Minibinder design against a thioredoxin family protein

The target is a thioredoxin family protein from Euryarchaeota.

Target sequence: MEVYHFHRTQQCYSCRTVGAYAEETVKTYFAPELESGRVVFGHINIEEPENKALVDQYEPTGSSLWIGVYDKDGFHKEENVNVWYKIGDKEAYLAYLKEVVDKRLAGDLS

Starting minibinder sequence: SRAERLRRAYRRIARDVRREARRNGLSSRQTEDFVNYLISRKARLLLQALERQRRSGSREDAEAYLRRRNAGNPAQERQALELLEIFN

Predicted complex (target, then binder):
């Protein structure tokens, strides 16, 4: 599964926070999965040509956090808007996103 | 007019988002950043939904798209559908 922070070249402070807290969540709680490649994390500048394939796949419209899951039915992508409500409370953000990633790793797409 | 209805809807939505962001403990800076993000997102989704409606001839297809893009957030879904209604 993939967790991507899509962003433009110029980012507001809060857009950087969304990405930074997402990175810390994955690195803190999913280090084994990052090493094995079961979880992939990245900050993706949507304006860079090298990222065209990912941008085409996810179709982000701006600064956003996305989760992509591959299963027997294909590729499933979702934008998580709710993390933005958590940028004022780091512990709440990390706990929320950890719960979401735990669910997706278990095959729960709800 | 449609333009006036749209401006009023965006103002109301921004006000509601500011209130919710403050309720969730966002600073003034974080609140304005989030409002800008959400308003831009709603505008982009509305255009994509209208394009789907134009291509398919189906309002139901446009509504389904907006529901999918806002799954898990009833307030965002409701606001997106309200904006689509202004164009119908």
């Amino acid at each position: 599964m993939e967790v991507y922070h899509f962003h433009r070249t110029q980012q507001c402070y809060s857009c950087r926070t969304v990405g930074a807290y997402a990175e810390e969540t994955v690195k803190t709680y999913f280090a084994p999965e990052l090493e094995s490649g079961r979880v992939v994390f990245g900050h993706i500048n949507i304006e860079e040509p090298e990222n065209k394939a990912l941008v085409d796949q996810y179709e982000p419209t701006g600064s956003s956090l996305w989760i992509g899951v591959y299963d027997k039915d294909g590729f499933h992508k979702e934008e998580n808007v709710n993390v933005w409500y958590k940028i004022g409370d780091k512990e709440a953000y990390l706990a929320y996103l950890k719960e979401v990633v735990d669910k997706r790793l278990a095959g729960d797409l709800s | 007019s449609r333009a006036e209805r749209l401006r009023r809807a965006y103002r109301r939505i921004a006000r509601d988002v500011r209130r919710e962001a403050r309720r969730n403990g966002l600073s003034s800076r974080q609140t304005e950043d989030f409002v800008n993000y959400l308003i831009s997102r709603k505008a982009r989704l509305l255009l994509q939904a209208l394009e789907r409606q134009r291509r398919s001839g189906s309002r139901e297809d446009a509504e389904a798209y907006l529901r999918r893009r806002n799954a898990g957030n009833p307030a965002q879904e409701r606001q997106a559908l309200e904006l689509l209604e202004i164009f119908n």

All structures and binding effects described here were predicted by computation, and none was measured.

1. Swapping in R69K left the binder an equally good predicted binder of the target, and the starting design remained the parent sequence. Arg69, in binder helix 3, had rested against target Trp66 and formed a salt bridge with target Glu79. Lysine kept the positive charge but made no lasting contact, which suggested that those interactions contributed little.

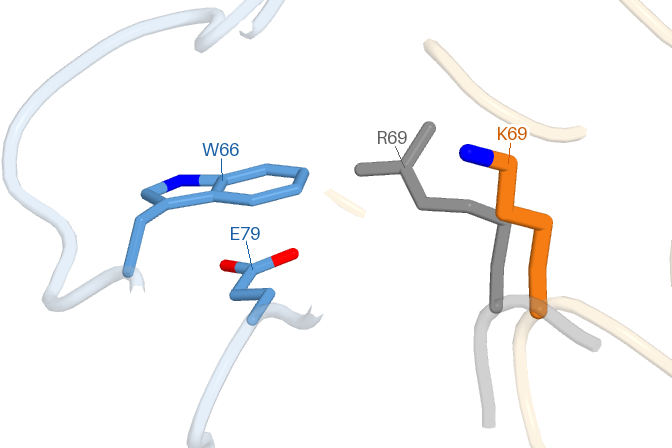
R69K beside target Trp66 and Glu79, with the old side chain in gray, the new one in orange and target residues in blue. Only one of the repeated predictions is pictured each time, with dashes for its possible hydrogen bonds; the description keeps to bonds found in a majority of the models.

2. Under the E20S and L38A variant, predicted interaction with the target was essentially unaffected, and neither substitution was kept. In binder helix 1, Ser20 lay against target Tyr85 as Glu20 had. In helix 2, Leu38 had only grazed target Val81, and alanine gave up that contact. Neither larger side chain appeared necessary.

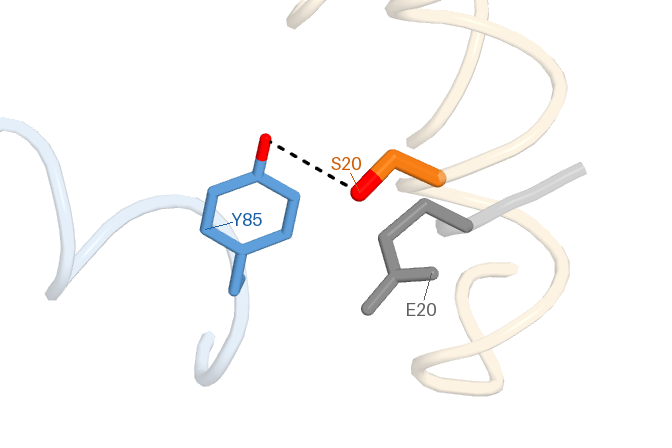
E20S beside target Tyr85.

3. With F34Y, the modelled interaction was undermined, and the parent sequence stood. Phe34, in binder helix 2, had sat against target Trp84 and Tyr85. Tyrosine retained these contacts and reached target Val81, but binder Gln30 lost its hydrogen bond to the backbone of target Ile87. The added hydroxyl may have been hard to accommodate in this hydrophobic patch.

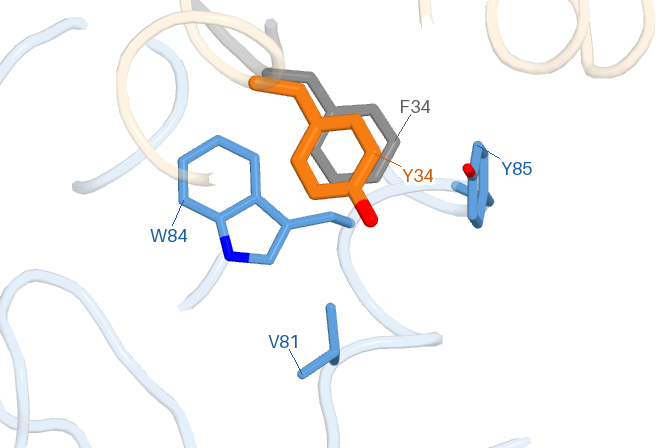
F34Y with target Val81, Trp84 and Tyr85.

4. Computationally, the binder carrying Q30T bound unfavorably compared with the parent sequence and was set aside. Thr30, in helix 2, still touched target Ile87 but lacked the glutamine's hydrogen bond to its backbone. Binder Leu26 also lost contact with Ile87, and binder Asp33 lost its hydrogen bond to the backbone of target Ser14. The shorter, branched side chain may have seated this end of the helix less well.

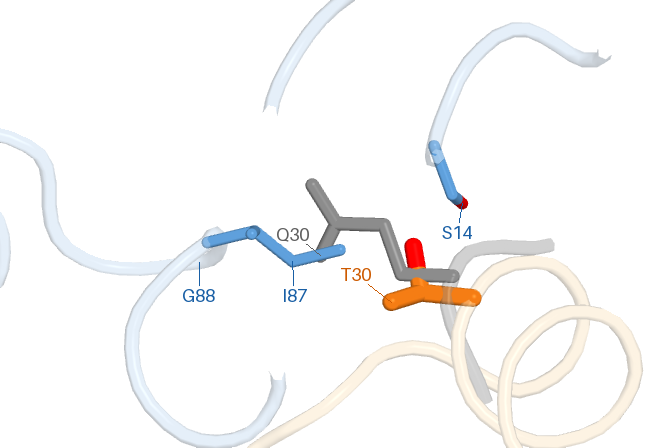
Q30T with target Ser14, Ile87 and Gly88.

5. When the binder took on L38V, the result was no real change in predicted binding, and the substitution was dropped. The faint contact between Leu38 and target Val81 disappeared, while binder Arg41 gained one with target Thr61. As with alanine, shortening this side chain seemed to cost little.

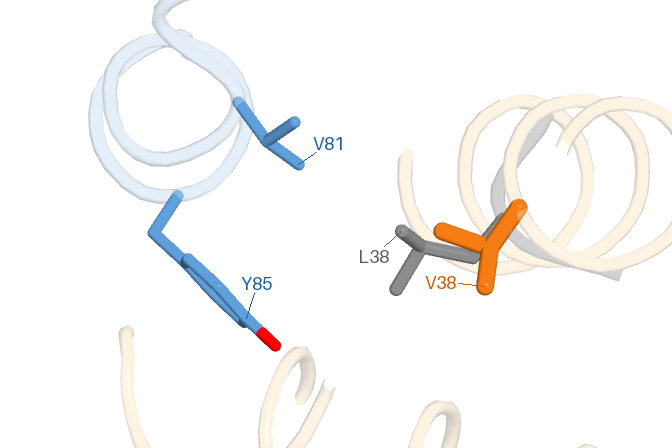
L38V near target Val81 and Tyr85.

6. For N73Q, the computed binding verdict was favorable, and this variant became the parent sequence. Asn73, in the binder loop after helix 3, had hydrogen-bonded to target Asn82. Glutamine, one methylene longer, bonded to the backbone of target Glu79, Val81 and Asn82 and leaned against Val81. Its extra reach probably let the amide meet main-chain groups that asparagine could not. Elsewhere, binder Val17 gained contact with target Tyr85 as binder Asn24 lost it, and binder Asp33 lost its bond to the target Ser14 backbone.

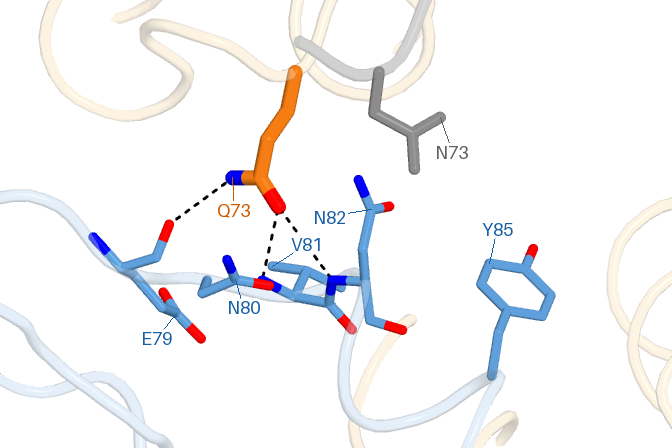
N73Q with target Glu79, Asn80, Val81, Asn82 and Tyr85.

7. Swapping in F34V and Q48R gave a stronger predicted binder, and both were carried into the new parent sequence. Val34 kept the contacts with target Trp84 and Tyr85. It gave up one that Phe34 had by then made with target Val81, which binder Tyr37 and Leu38 now touched instead. Farther along helix 2, Gln48 had made no lasting contact, whereas the long, hydrogen-donating Arg48 reached the backbone of target Glu59 and Pro60. Closer packing, the new loop contact or both could have helped, as neither substitution was tested alone. Binder Asn24 returned to Tyr85, while binder Gln30 lost its hydrogen bond to target Ile87, so that bond was apparently not essential.

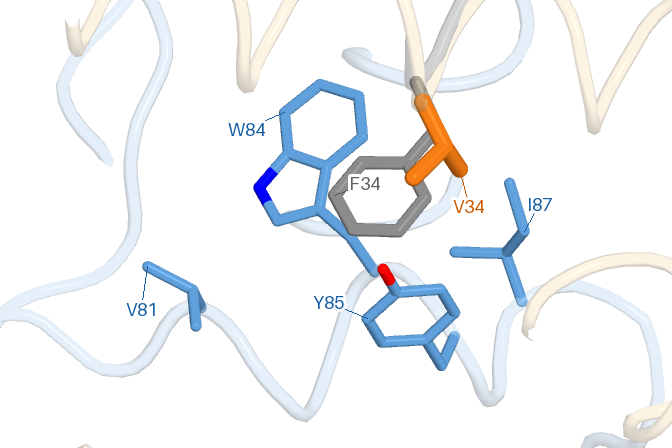
F34V with target Val81, Trp84, Tyr85 and Ile87.

8. Under the L26K and R29N variant, predicted interaction was strongly disfavored, and the parent sequence was retained. Leu26, in the loop between binder helices 1 and 2, had nestled against target Tyr85 and Ile87. Lysine left Ile87, touched target Tyr85 and Lys86, and hydrogen-bonded to the Tyr85 backbone. Asn29 lost the arginine's marginal contact with target Tyr13. Binder Val17 and Asn24 also left Tyr85, and binder Asp33 left target Cys12. A new salt bridge from binder Arg69 to target Glu59 evidently did not compensate.

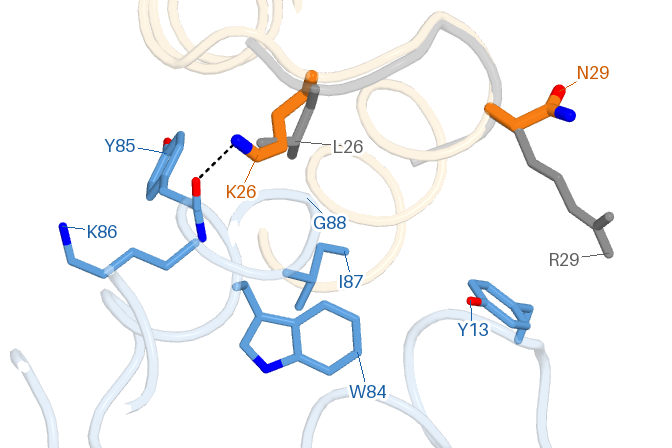
L26K and R29N with target Tyr13, Trp84, Tyr85, Lys86 and Ile87.

9. With D33S, the modelled interaction was largely undisturbed, and the parent sequence did not change. Asp33, in binder helix 2, had contacted target Cys12 and Ser14 and hydrogen-bonded to Ser14. Serine preserved only the hydrogen bond, suggesting that a small polar group sufficed and that the negative charge was dispensable.

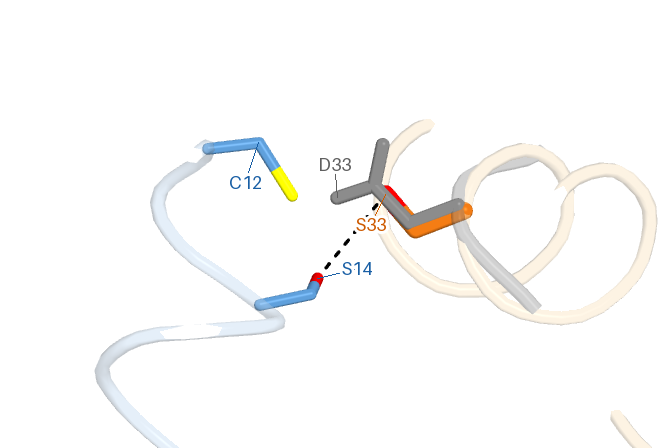
D33S beside target Cys12 and Ser14.

10. Computationally, the binder carrying L26K alone bound less well than the parent sequence and was not kept. Lys26 again traded contact with target Ile87 for a hydrogen bond to the target Tyr85 backbone, and the same changes followed at binder Val17, Asn24, Asp33 and Arg69. A charged side chain was probably a poor replacement for leucine against these hydrophobic residues. The loss was smaller than in variant 8, implying that R29N had added to it, although the contacts did not show clearly how.

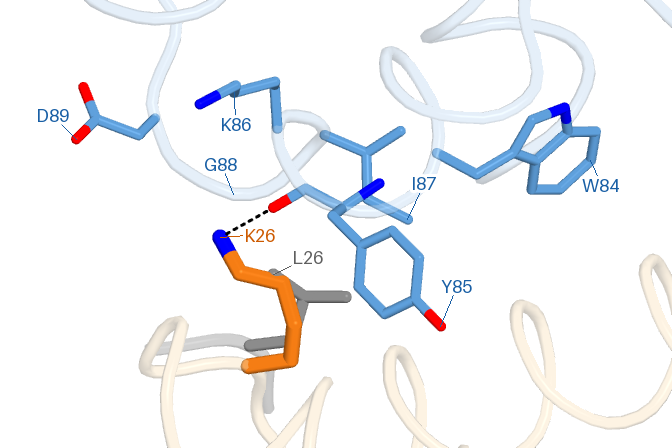
L26K with target Trp84, Tyr85, Lys86, Ile87, Gly88 and Asp89.

11. When the binder took on Q30W, the result was a large loss of predicted binding, so the parent sequence stayed. Gln30 had touched only target Ile87, while tryptophan spread across target Tyr13, Ser14, Thr17, Ile87 and Gly88. However, binder Leu26 lost Ile87, binder Asp33 lost target Cys12, and binder Tyr37 lost target Ser63. The bulky ring may have displaced its neighbors. Both threonine and tryptophan thus cost the Leu26 contact with Ile87, which glutamine seemed the right shape to preserve.

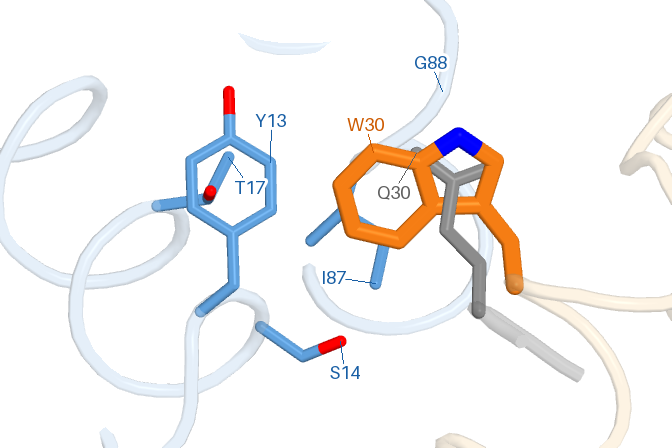
Q30W with target Tyr13, Ser14, Thr17, Ile87 and Gly88.

12. For R41N, the computed binding verdict was unfavorable, and the substitution was discarded. Arg41, in binder helix 2, had lain along target Glu79 and Val81 and formed a salt bridge with Glu79. The short, neutral asparagine instead hydrogen-bonded to target Thr61 and the backbone of Gly62 and Ser63. Binder Val34 lost target Tyr85, and binder Tyr37 lost target Ser64 and Val81. The new bonds apparently could not replace the arginine's charge pairing and reach.

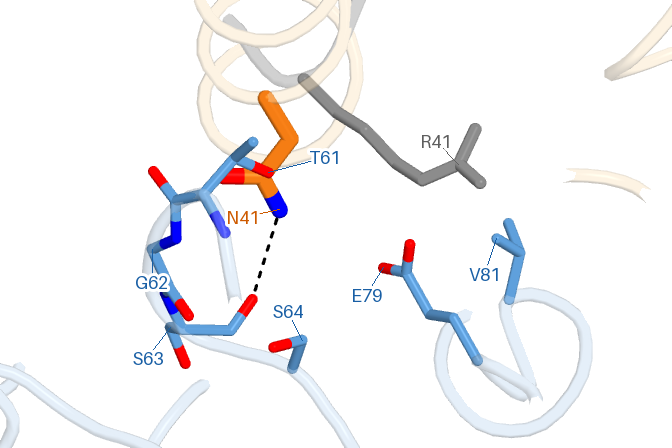
R41N with target Thr61, Gly62, Ser63, Ser64, Glu79 and Val81.

13. Swapping in A21S and Q76L left predicted binding about as good as before, and neither was adopted. In binder helix 1, Ser21 only brushed target Tyr85, where alanine had sat more firmly. In helix 4, Leu76 touched target Val81 as glutamine had. Binder Leu38 lost contact with Val81, and binder Gln73 lost its bond to that residue's backbone. Any benefit from the more hydrophobic leucine may have been offset by these losses.

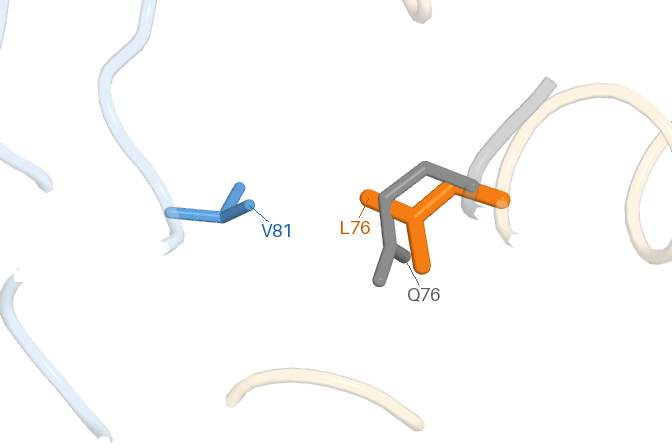
Q76L beside target Val81.

14. Under the V17T variant, predicted interaction was about the same, and the parent sequence was kept. Threonine has nearly the shape of valine, and it preserved the contact between binder helix 1 and target Tyr85. This position seemed able to tolerate a hydroxyl.

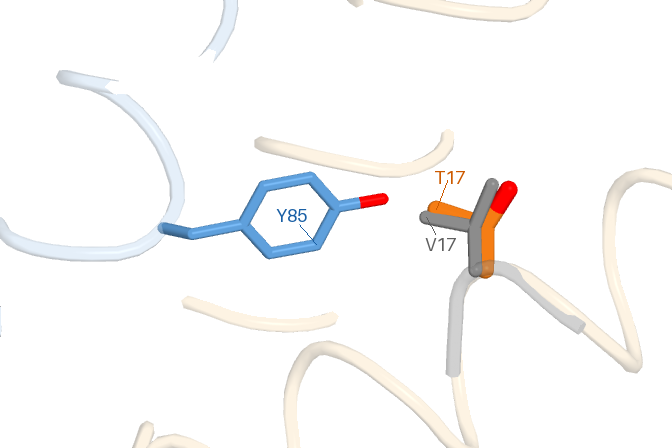
V17T beside target Tyr85.

15. With R69Y, the modelled interaction was undisturbed overall, and the substitution was not carried forward. In this parent sequence, binder Arg69 rested on target Trp66 and hydrogen-bonded to the backbone of target Glu59. Tyrosine reproduced both contacts without a charge. Together with the lysine result, this suggested a permissive position.

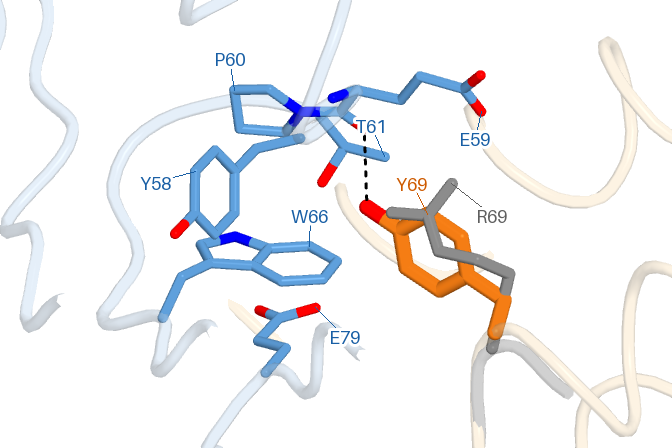
R69Y with target Tyr58, Glu59, Pro60, Thr61, Trp66 and Glu79.

16. Computationally, the binder carrying R29E and L38Y bound comparably to the parent sequence, which was retained. Glu29 lost the slight contact with target Tyr13, and its reversed charge brought no evident penalty. Tyr38 kept the leucine's contacts with target Val81 and Tyr85 and added a hydrogen bond to the Val81 backbone. Binder Gln73 lost its own bond there, binder Gln76 left Val81, and binder Tyr37 left target Ser63, so gains and losses may have cancelled.

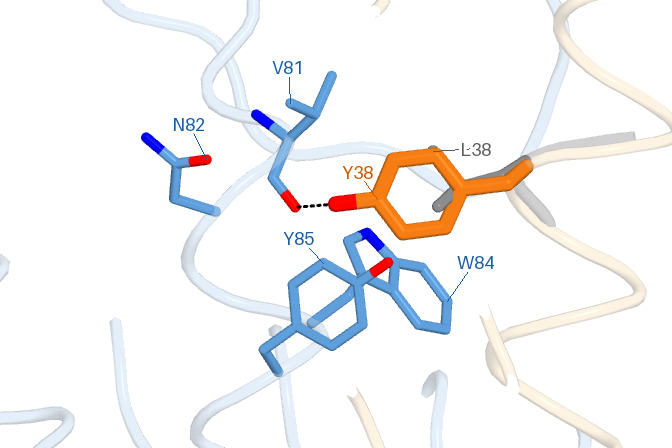
L38Y with target Val81, Asn82, Trp84 and Tyr85.

17. When the binder took on D33L and L45I, the result was a loss of predicted binding, and both were dropped. Leu33 could not hydrogen-bond to target Ser14, scarcely reached it, and left target Cys12. Ile45, also in helix 2, loosened the leucine's contact with target Thr61. Binder Leu26 and Gln30 both left target Ile87, despite new hydrogen bonds elsewhere from binder Asn24 to target Lys86 and from binder Tyr37 to the target Ser63 backbone. Losing the polar partner for Ser14 would fit the tolerance of serine at position 33, but the effects of the two substitutions could not be separated.

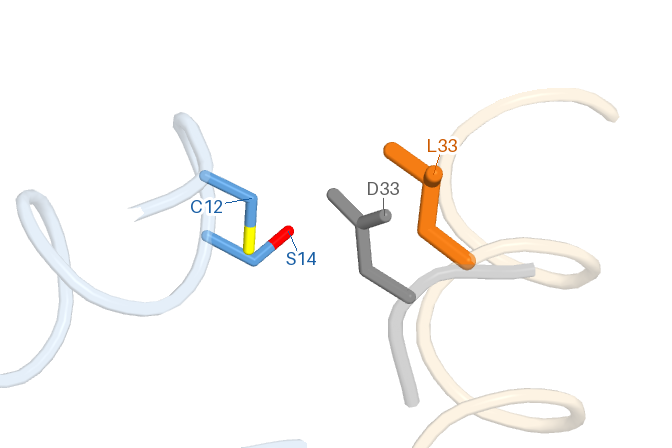
D33L beside target Cys12 and Ser14.

The best design was variant 7, which carried F34V, Q48R and N73Q. Its interface was modelled with confidence, and it was predicted to bind far better than the starting design.

Final sequence: SRAERLRRAYRRIARDVRREARRNGLSSRQTEDVVNYLISRKARLLLRALERQRRSGSREDAEAYLRRRNAGQPAQERQALELLEIFN

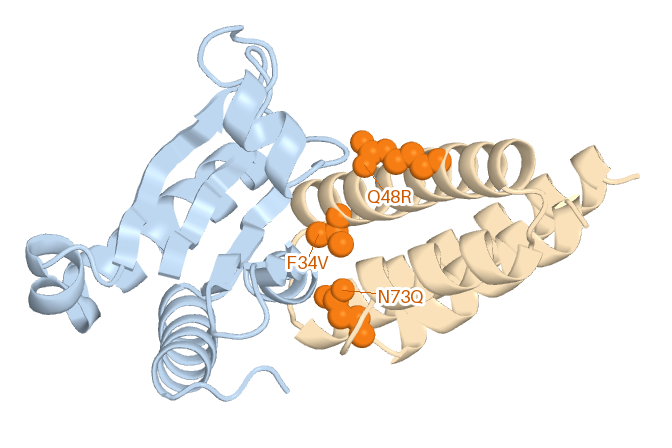
The whole final complex, with the target in pale blue, the binder in pale orange and side chains that differ from the start as orange spheres.

The predictions favored a binder that covered target Val81, Trp84, Tyr85 and Ile87 with well-fitting, mostly hydrophobic side chains. That meant leucine at binder position 26, glutamine at 30 and a nonpolar residue at 34, where valine did well in combination with Arg48. Binder Tyr37, never varied, lay against Trp84 and hydrogen-bonded to target Glu79. Around this patch, the models favored arginine at 41 to pair with Glu79, glutamine at 73 to reach the backbone around Val81, and probably a small polar residue at 33 for target Ser14. Arg48 added backbone bonds to the target's Glu59–Pro60 loop, though its benefit was not isolated.

Binder positions 17, 20, 21, 38, 69 and 76 tolerated the substitutions tried. The predictions argued against lysine at 26, especially with asparagine at 29, and against threonine or tryptophan at 30, tyrosine at 34, asparagine at 41, and Leu33 combined with Ile45. Added contacts or hydrogen bonds were not enough in themselves, since several variants gained them while loosening the hold on Tyr85 or Ile87 and were predicted to bind less well.